The target is a DUF5318 domain-containing protein from Streptomyces, possibly just one domain of it. Its binding site spans several strands, a short helix and nearby loops, with nonpolar and aromatic side chains among charged ones.

Target sequence: MSTAHDPVSYEESSSQEYSQRAADRFELVRHARRYLVASGPCPRCNAHLDIPVVTEAVRRLGNGALASGATEVPMYCVCEGEHQGRPDGEEGCGAYWLLVLPADVT

The starting design is a 65-residue minibinder with three helices: QQQEEEFFQEQQRRAIKYMRRLRRLRERNGPPEFAAYADRYTDEDLRELFEEIFEEYLEEQRRQQ

Predicted complex (target, then binder):
């Protein structure tokens, strides 16, 4: 699959804007009681991503912290597109962020 | 059903690869919460977890027949 993406330079970076874009654009597809896939465009390079989420691991991160029961899941770009300056052995454009999962999906 | 088993085996491989990448991000001064998440499960823990997930999936399918 040839992935459309913005060929920005590799840069490890995060911002609240990335988290907001991911919250607006990622969709969650449940495949099993404890397993779902978060899919959507990387908030920096726009490559399509499919990120595995094991809800047991996520619940342990957020237990008791949020009144809403929502959990923040760490994510990073894993796209296979070319990004200048990417170190050997790395993937993606360097972007990382937190995706908010509502309690009703965990 | 062999297609569903292959799907979950592929998801297992993807999850292990993803967690290994999160661990490398930690080594490059990533946020501490990424390290806590990445260190929560070893590769073997993830293999066992996905076996449990698949068994639960099959149990649920049997109840719905």
């Amino acid at each position: 699959m040839s992935t459309a993406h913005d060929p920005v330079s590799y840069e490890e970076s995060s911002s609240q804007e990335y988290s907001q874009r991911a919250a607006d654009r990622f969709e969650l597809v449940r495949h099993a009681r404890r397993y779902l896939v978060a899919s959507g465009p990387c908030p920096r390079c726009n490559a399509h991503l499919d990120i595995p989420v094991v809800t047991e691991a996520v619940r342990r991160l957020g237990n008791g912290a949020l009144a809403s029961g929502a959990t923040e899941v760490p994510m990073y770009c894993v796209c296979e597109g070319e990004h200048q300056g990417r170190p050997d052995g790395e993937e993606g454009c360097g972007a990382y962020w937190l995706l908010v999962l509502p309690a009703d999906v965990t | 059903q062999q297609q569903e088993e292959e799907f979950f085996q592929e998801q297992q491989r993807r999850a292990i690869k993803y967690m290994r990448r999160l661990r490398r991000l930690r080594e490059r001064n990533g946020p501490p919460e990424f390290a806590a998440y990445a260190d929560r499960y070893t590769d073997e823990d993830l293999r066992e977890l996905f076996e449990e997930i698949f068994e639960e999936y099959l149990e649920e399918q049997r109840r719905q027949q």

All structures and binding outcomes here are computed predictions, so experiments might show something different.

Q: Binder N29 has no lasting target contact, while loop residues P31 and Y41 touch target Y96 and A57, respectively. Tighter or looser binding after N29→H, P31→L and Y41→F?

A: Tighter, as predicted. H29 hydrogen-bonds to target E12, L31 stays against target Y96, and F41 covers target E56 as well as A57. The added bond and broader packing may both help. All three edits carry forward into the running best.

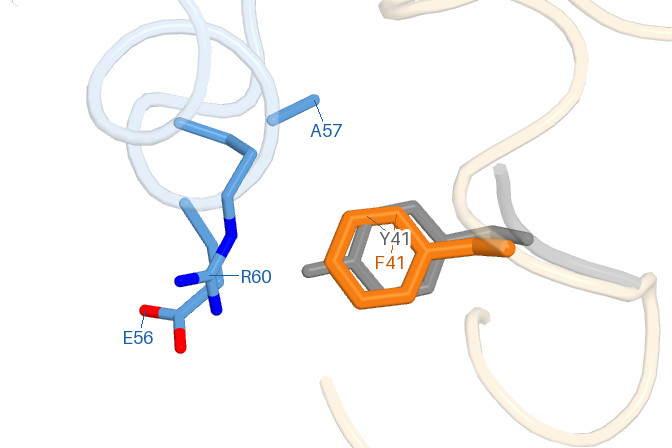
Y41→F beside target E56, A57 and R60, with the old side chain gray, the new one orange and target residues blue. The close-ups each come from a single predicted structure, whose polar contacts are dashed; the text goes by what most predictions agree on, which may be fewer bonds.

Q: Binder E56, in helix 3, forms a salt bridge with target R34. Gain, loss or no change from E56→Y?

A: A large predicted loss. Tyrosine only grazes target R33, and the salt bridge disappears. This arginine pair probably favors a negative partner.

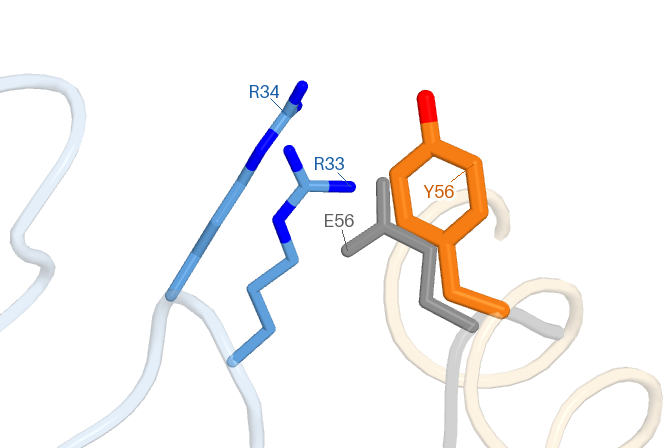
E56→Y beside target R33 and R34.

Q: In helix 1, binder R14 brushes target D50 and P52, and A15 rests on that proline. In helix 3, I53 lies against target R34 and Y35. If we introduce R14→I, A15→Q and I53→L, should we expect improvement?

A: No, expect a steep decline. The binder shifts: I14 meets target L61, Q15 makes only glancing contacts, and L53 has no stable partner. Glutamine may fit poorly beside the proline, though any of the edits could contribute.

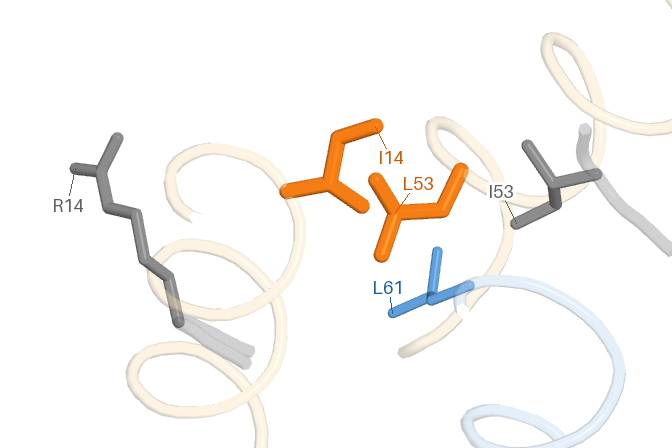
I53→L and R14→I with target L61, the old binder overlaid on the new pose.

Q: Binder L25 touches target E12 and Y96, L49 touches target V54 and E56, and F50 touches target Y35 and V54. Would L25→I, L49→G and F50→L be worth keeping?

A: No, predicted binding declines sharply. I25 contacts target Y76 and Y96, but G49 and L50 hardly reach the target. The smaller side chains probably strip away helix 3's nonpolar packing, and glycine may destabilize the helix too.

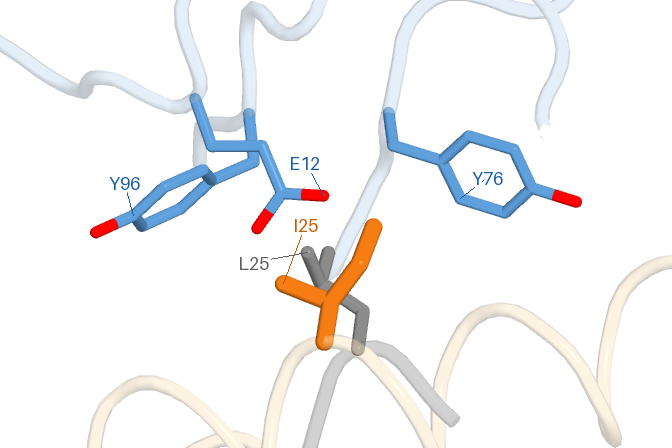
L25→I beside target E12, Y76 and Y96.

Q: Binder R13 and M19, in helix 1, make no consistent target contact, while E56 pairs with target R34. Should I prioritize a mutant with R13→E, M19→F and E56→D?

A: No particular reason; predicted binding is about the same. E13 stays free, F19 skims target A57, and D56 forms salt bridges with target R33 and R34. Charge seems to matter more than length at position 56. The running best stays as it is.

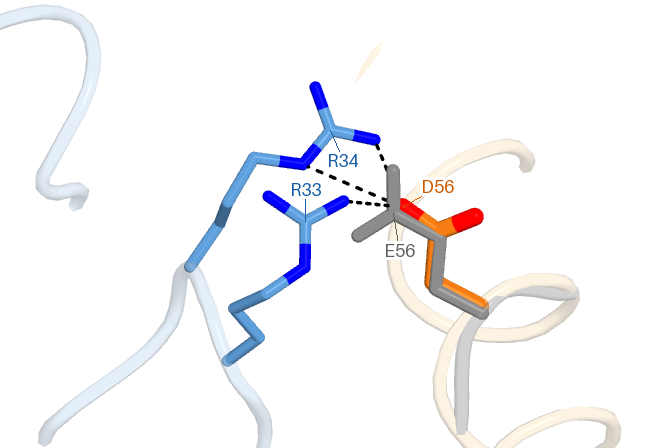
E56→D beside target R33 and R34.

Q: Binder F8, early in helix 1, sits against target A32. Tighter or looser binding after F8→H?

A: Much looser, by prediction. Histidine holds no contact, and neighboring F7 loses target H31. The smaller, more polar ring probably cannot anchor this end of the helix.

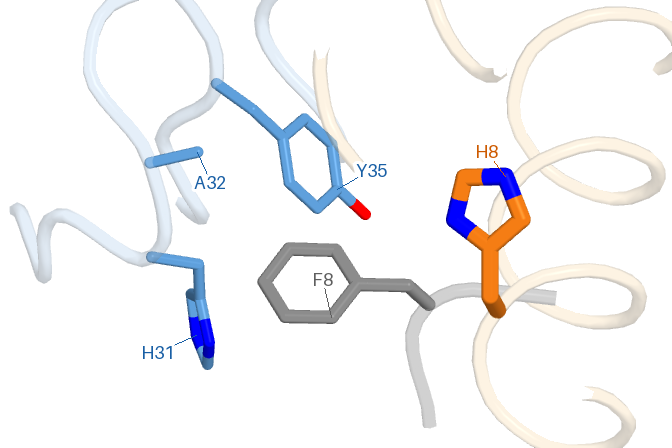
F8→H beside target H31, A32 and Y35.

Q: Binder R14 grazes target D50 and P52, F41 covers target E56 and A57, and Y57 brushes target H31. Gain, loss or no change from R14→N, F41→R and Y57→M?

A: A large computed loss. R41 keeps target A57 and hydrogen-bonds to the backbone of target V54, while N14 and M57 touch little or nothing. Binder F8 and A15 lose their packing, and Y37 loses target A57. The new contacts apparently cannot make up for these.

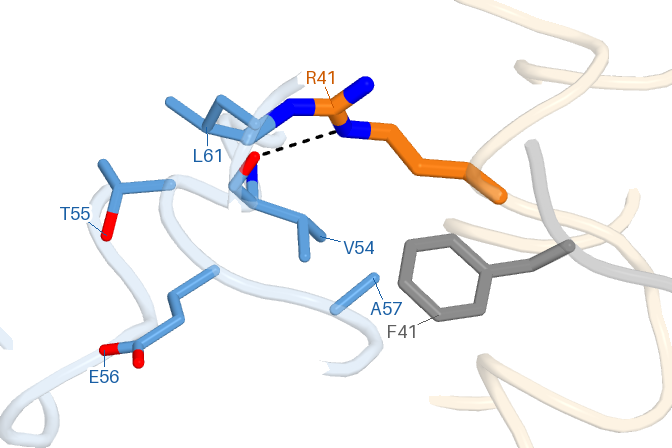
F41→R beside target V54, E56 and A57.

Q: Binder H29 bonds to target E12. In helix 2, Y37 nestles among target A57, V58, L61, V73 and P74, and R40 lies against the like-charged target R60. Should we expect H29→Y, Y37→L and R40→W to improve the binder?

A: No, expect a decline. Y29 touches target E12 without the hydrogen bond, L37 keeps only target L61, and W40 scarcely reaches that residue. Leucine probably underfills the space that tyrosine occupies.

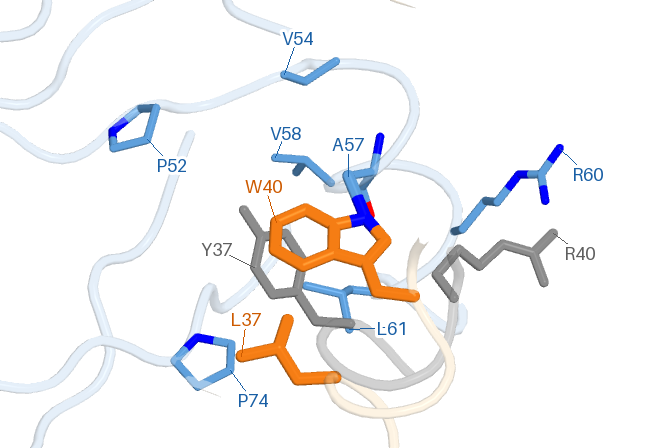
Y37→L and R40→W beside target A57, V58, R60, L61 and P74.

Q: Binder A15 touches target P52, F34 touches target P74, Y96 and L98, and Y37 sits between the target's helix and strand. Would A15→I, F34→Y and Y37→L be worth keeping?

A: No, modelled binding declines. I15 adds target V54, but Y34 retains only target P74, and L37 gives up target V58 and V73. Thinner packing along helix 2 likely outweighs any benefit at position 15.

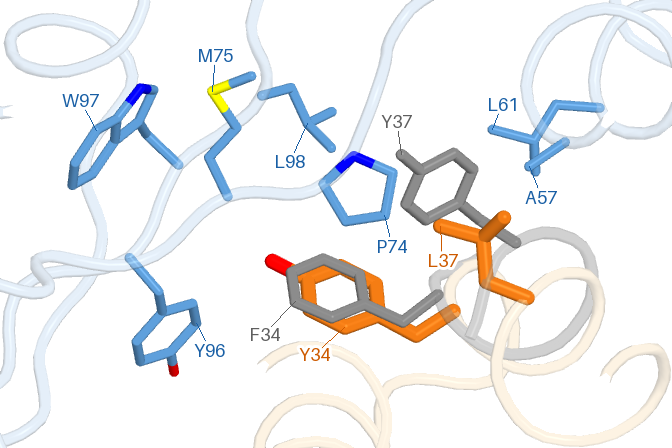
Y37→L and F34→Y beside target A57, L61, P74, Y96 and L98.

Q: Binder A15 meets target P52, F41 meets target E56 and A57, and the binder's own E56 pairs with target R34. Should I prioritize A15→V, F41→A and E56→W?

A: No, predicted binding falls. V15 only brushes target P52, A41 contacts target V54, and W56 leans on target H31 and Y35. The salt bridge goes, as do binder F7 and F8's packing and Q11's hydrogen bond to target Y35. Tryptophan may be displacing the start of helix 1.

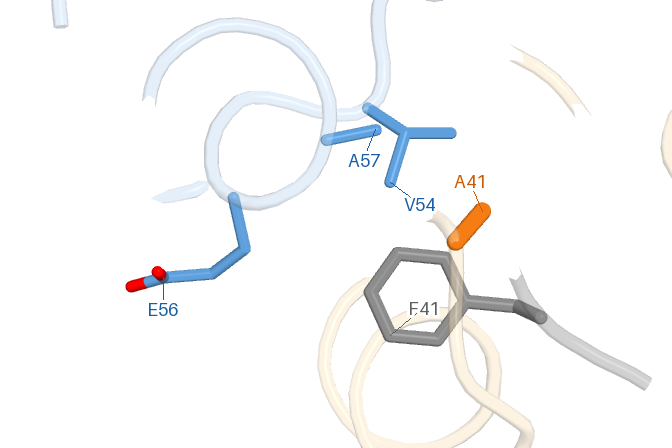
F41→A beside target V54, E56 and A57.

Q: Binder A15 rests on target P52, F41 on target E56 and A57, and I53 on target R34 and Y35. Tighter or looser binding after A15→K, F41→A and I53→Y?

A: Far looser, by prediction. This mutant cannot be placed reliably on the target, so contacts offer no explanation.

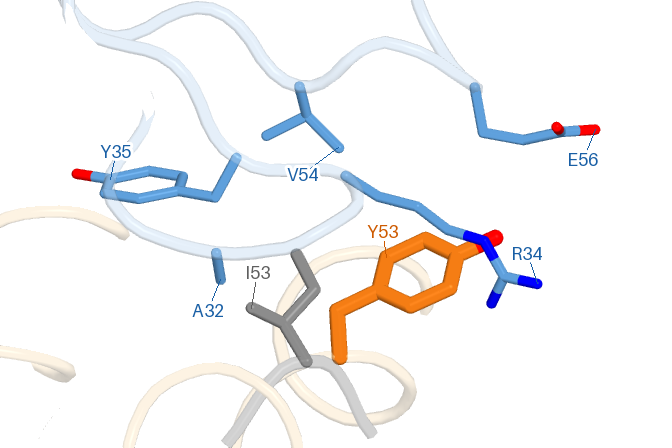
I53→Y with target A32, R34, Y35 and V54.

Q: Binder L22, in helix 1, touches target P74 and Y76, R24 forms a salt bridge with target E90, and I53 touches target R34 and Y35. Gain, loss or no change from L22→Y, R24→L and I53→L?

A: A large predicted loss. Y22 and L53 keep the same partners, while L24 leaves the target. The missing salt bridge is one plausible cause, and a poor fit for the ring at position 22 is another.

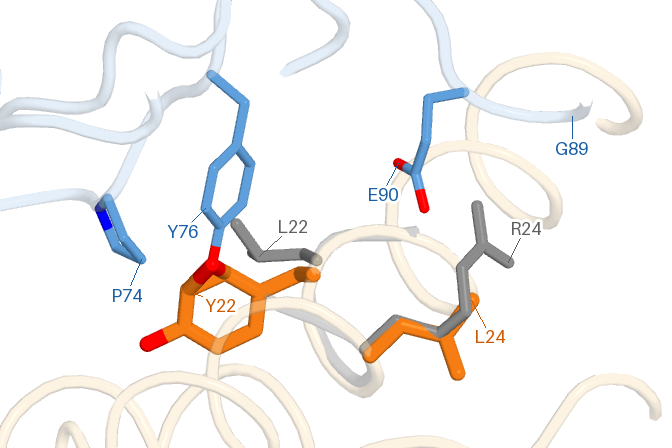
L22→Y and R24→L beside target P74, Y76, G89 and E90.

Q: Binder A36, in helix 2, just reaches target L61. If we introduce A36→H, should we expect improvement?

A: No, expect no meaningful change. Histidine finds target N63, and binder Y37 gains a bond to the backbone of target V54, but contacts with target R60, L61 and P74 drop away. These changes may cancel, and the edit is not kept.

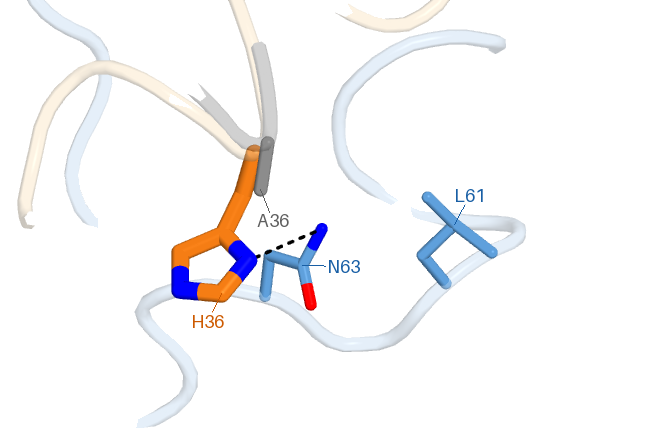
A36→H beside target L61 and N63.

Q: Binder Y18, in helix 1, sits among target I51, P52, Y76 and V78 and hydrogen-bonds to the backbone of target P74 and Y76. Would Y18→F be worth keeping?

A: Yes, predicted binding improves. Phenylalanine loses those bonds but keeps the packing and adds target M75. In this largely nonpolar pocket, the hydroxyl's bonds may not repay the cost of removing it from water. F18 joins the running best.

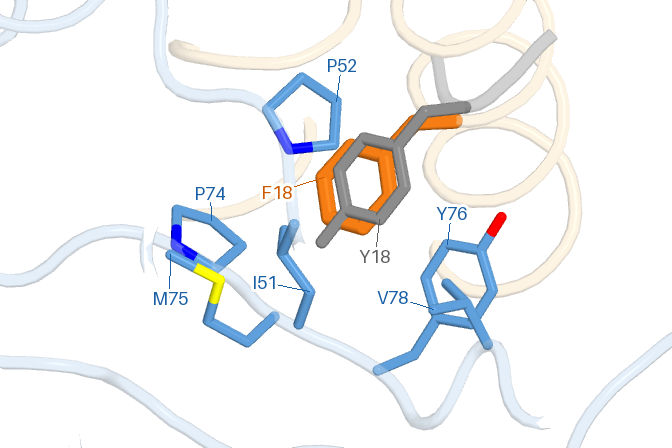
Y18→F among target I51, P52, P74, M75, Y76 and V78.

Q: Binder F7 lies against target H31, F18 occupies the pocket by target Y76, and F41 covers target E56 and A57. Should I prioritize F7→N, F18→Y and F41→H?

A: No, predicted binding falls steeply. N7 disengages, binder F8 loses target A32, and Y18 regains its backbone bonds. H41 touches target V54 and hydrogen-bonds to target R34. Tyrosine is already the less favored choice at 18, and lost packing early in helix 1 probably adds to the cost.

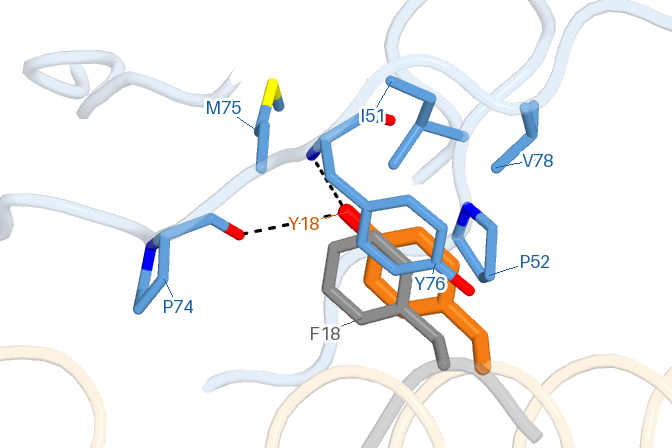
F18→Y among target I51, P52, P74, M75, Y76 and V78.

Q: Binder A15 touches target P52, R26 has no regular target partner, and R40 presses against target R60. Tighter or looser binding after A15→V, R26→A and R40→A?

A: Tighter, in the model. V15 spans target P52 and V54, while A26 stays clear. A40 touches target A57, and its backbone hydrogen-bonds to target R60. Fuller packing and relief of repulsion between the arginines are both plausible, though neither is tested alone. All three edits carry forward.

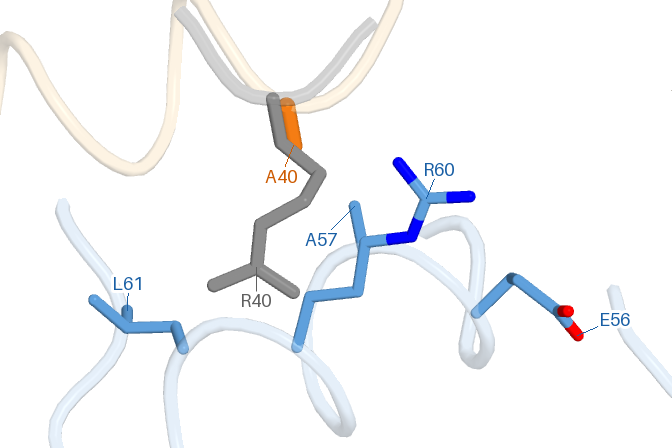
R40→A beside target E56, A57, R60 and L61.

Q: Binder L22 rests against target P74 and Y76. Gain, loss or no change from L22→F?

A: A large predicted loss. Phenylalanine keeps both partners and adds target M75, but binder F18's backbone loses a hydrogen bond to target Y76. A bulky, rigid ring may disturb how helix 1 sits, which would also fit the mutant containing L22→Y.

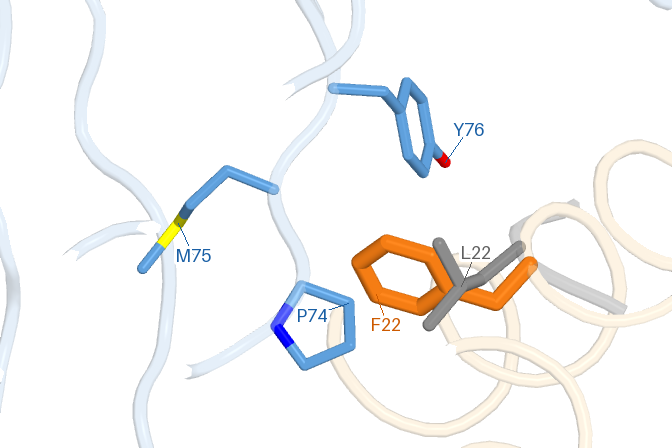
L22→F beside target P74, M75 and Y76.

The overall best design carries A15→V, Y18→F, R26→A, N29→H, P31→L, R40→A and Y41→F. It is predicted to bind far better than the start, with a confidently modelled interface.

Final sequence: QQQEEEFFQEQQRRVIKFMRRLRRLAERHGLPEFAAYADAFTDEDLRELFEEIFEEYLEEQRRQQ

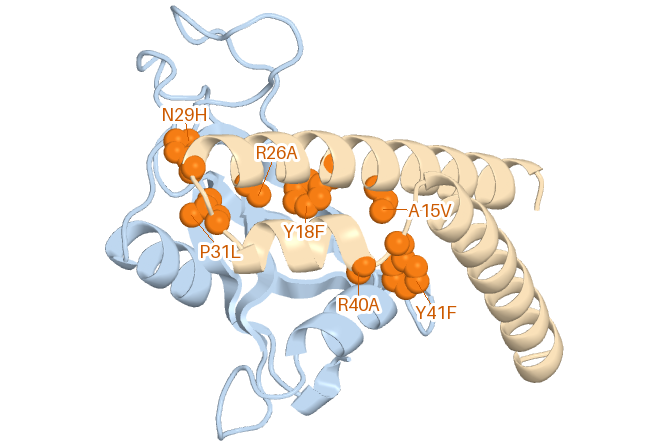
The final complex, with the target pale blue, the binder pale orange and side chains that differ from the start as orange spheres.

The predictions favor a binder with a closely fitted nonpolar center. That means phenylalanine at 18 against target I51, Y76 and V78, and leucine rather than an aromatic ring at 22. Phenylalanine at 8 appears to secure the start of helix 1. Evidence from combined edits also supports binder F7, F34, Y37 and F41, along with L49, F50 and I53 in helix 3. Valine suits position 15 in the best design, though mutants containing it fare differently depending on their other edits.

Around that center, the predictions favor complementary polar groups: an acid at 56 facing target R33 and R34 and, less certainly, arginine at 24 facing target E90, histidine at 29 by target E12, and a small neutral residue at 40 by target R60. They disfavor shrinking the large nonpolar side chains or exchanging them for polar ones, even when the exchange adds a hydrogen bond.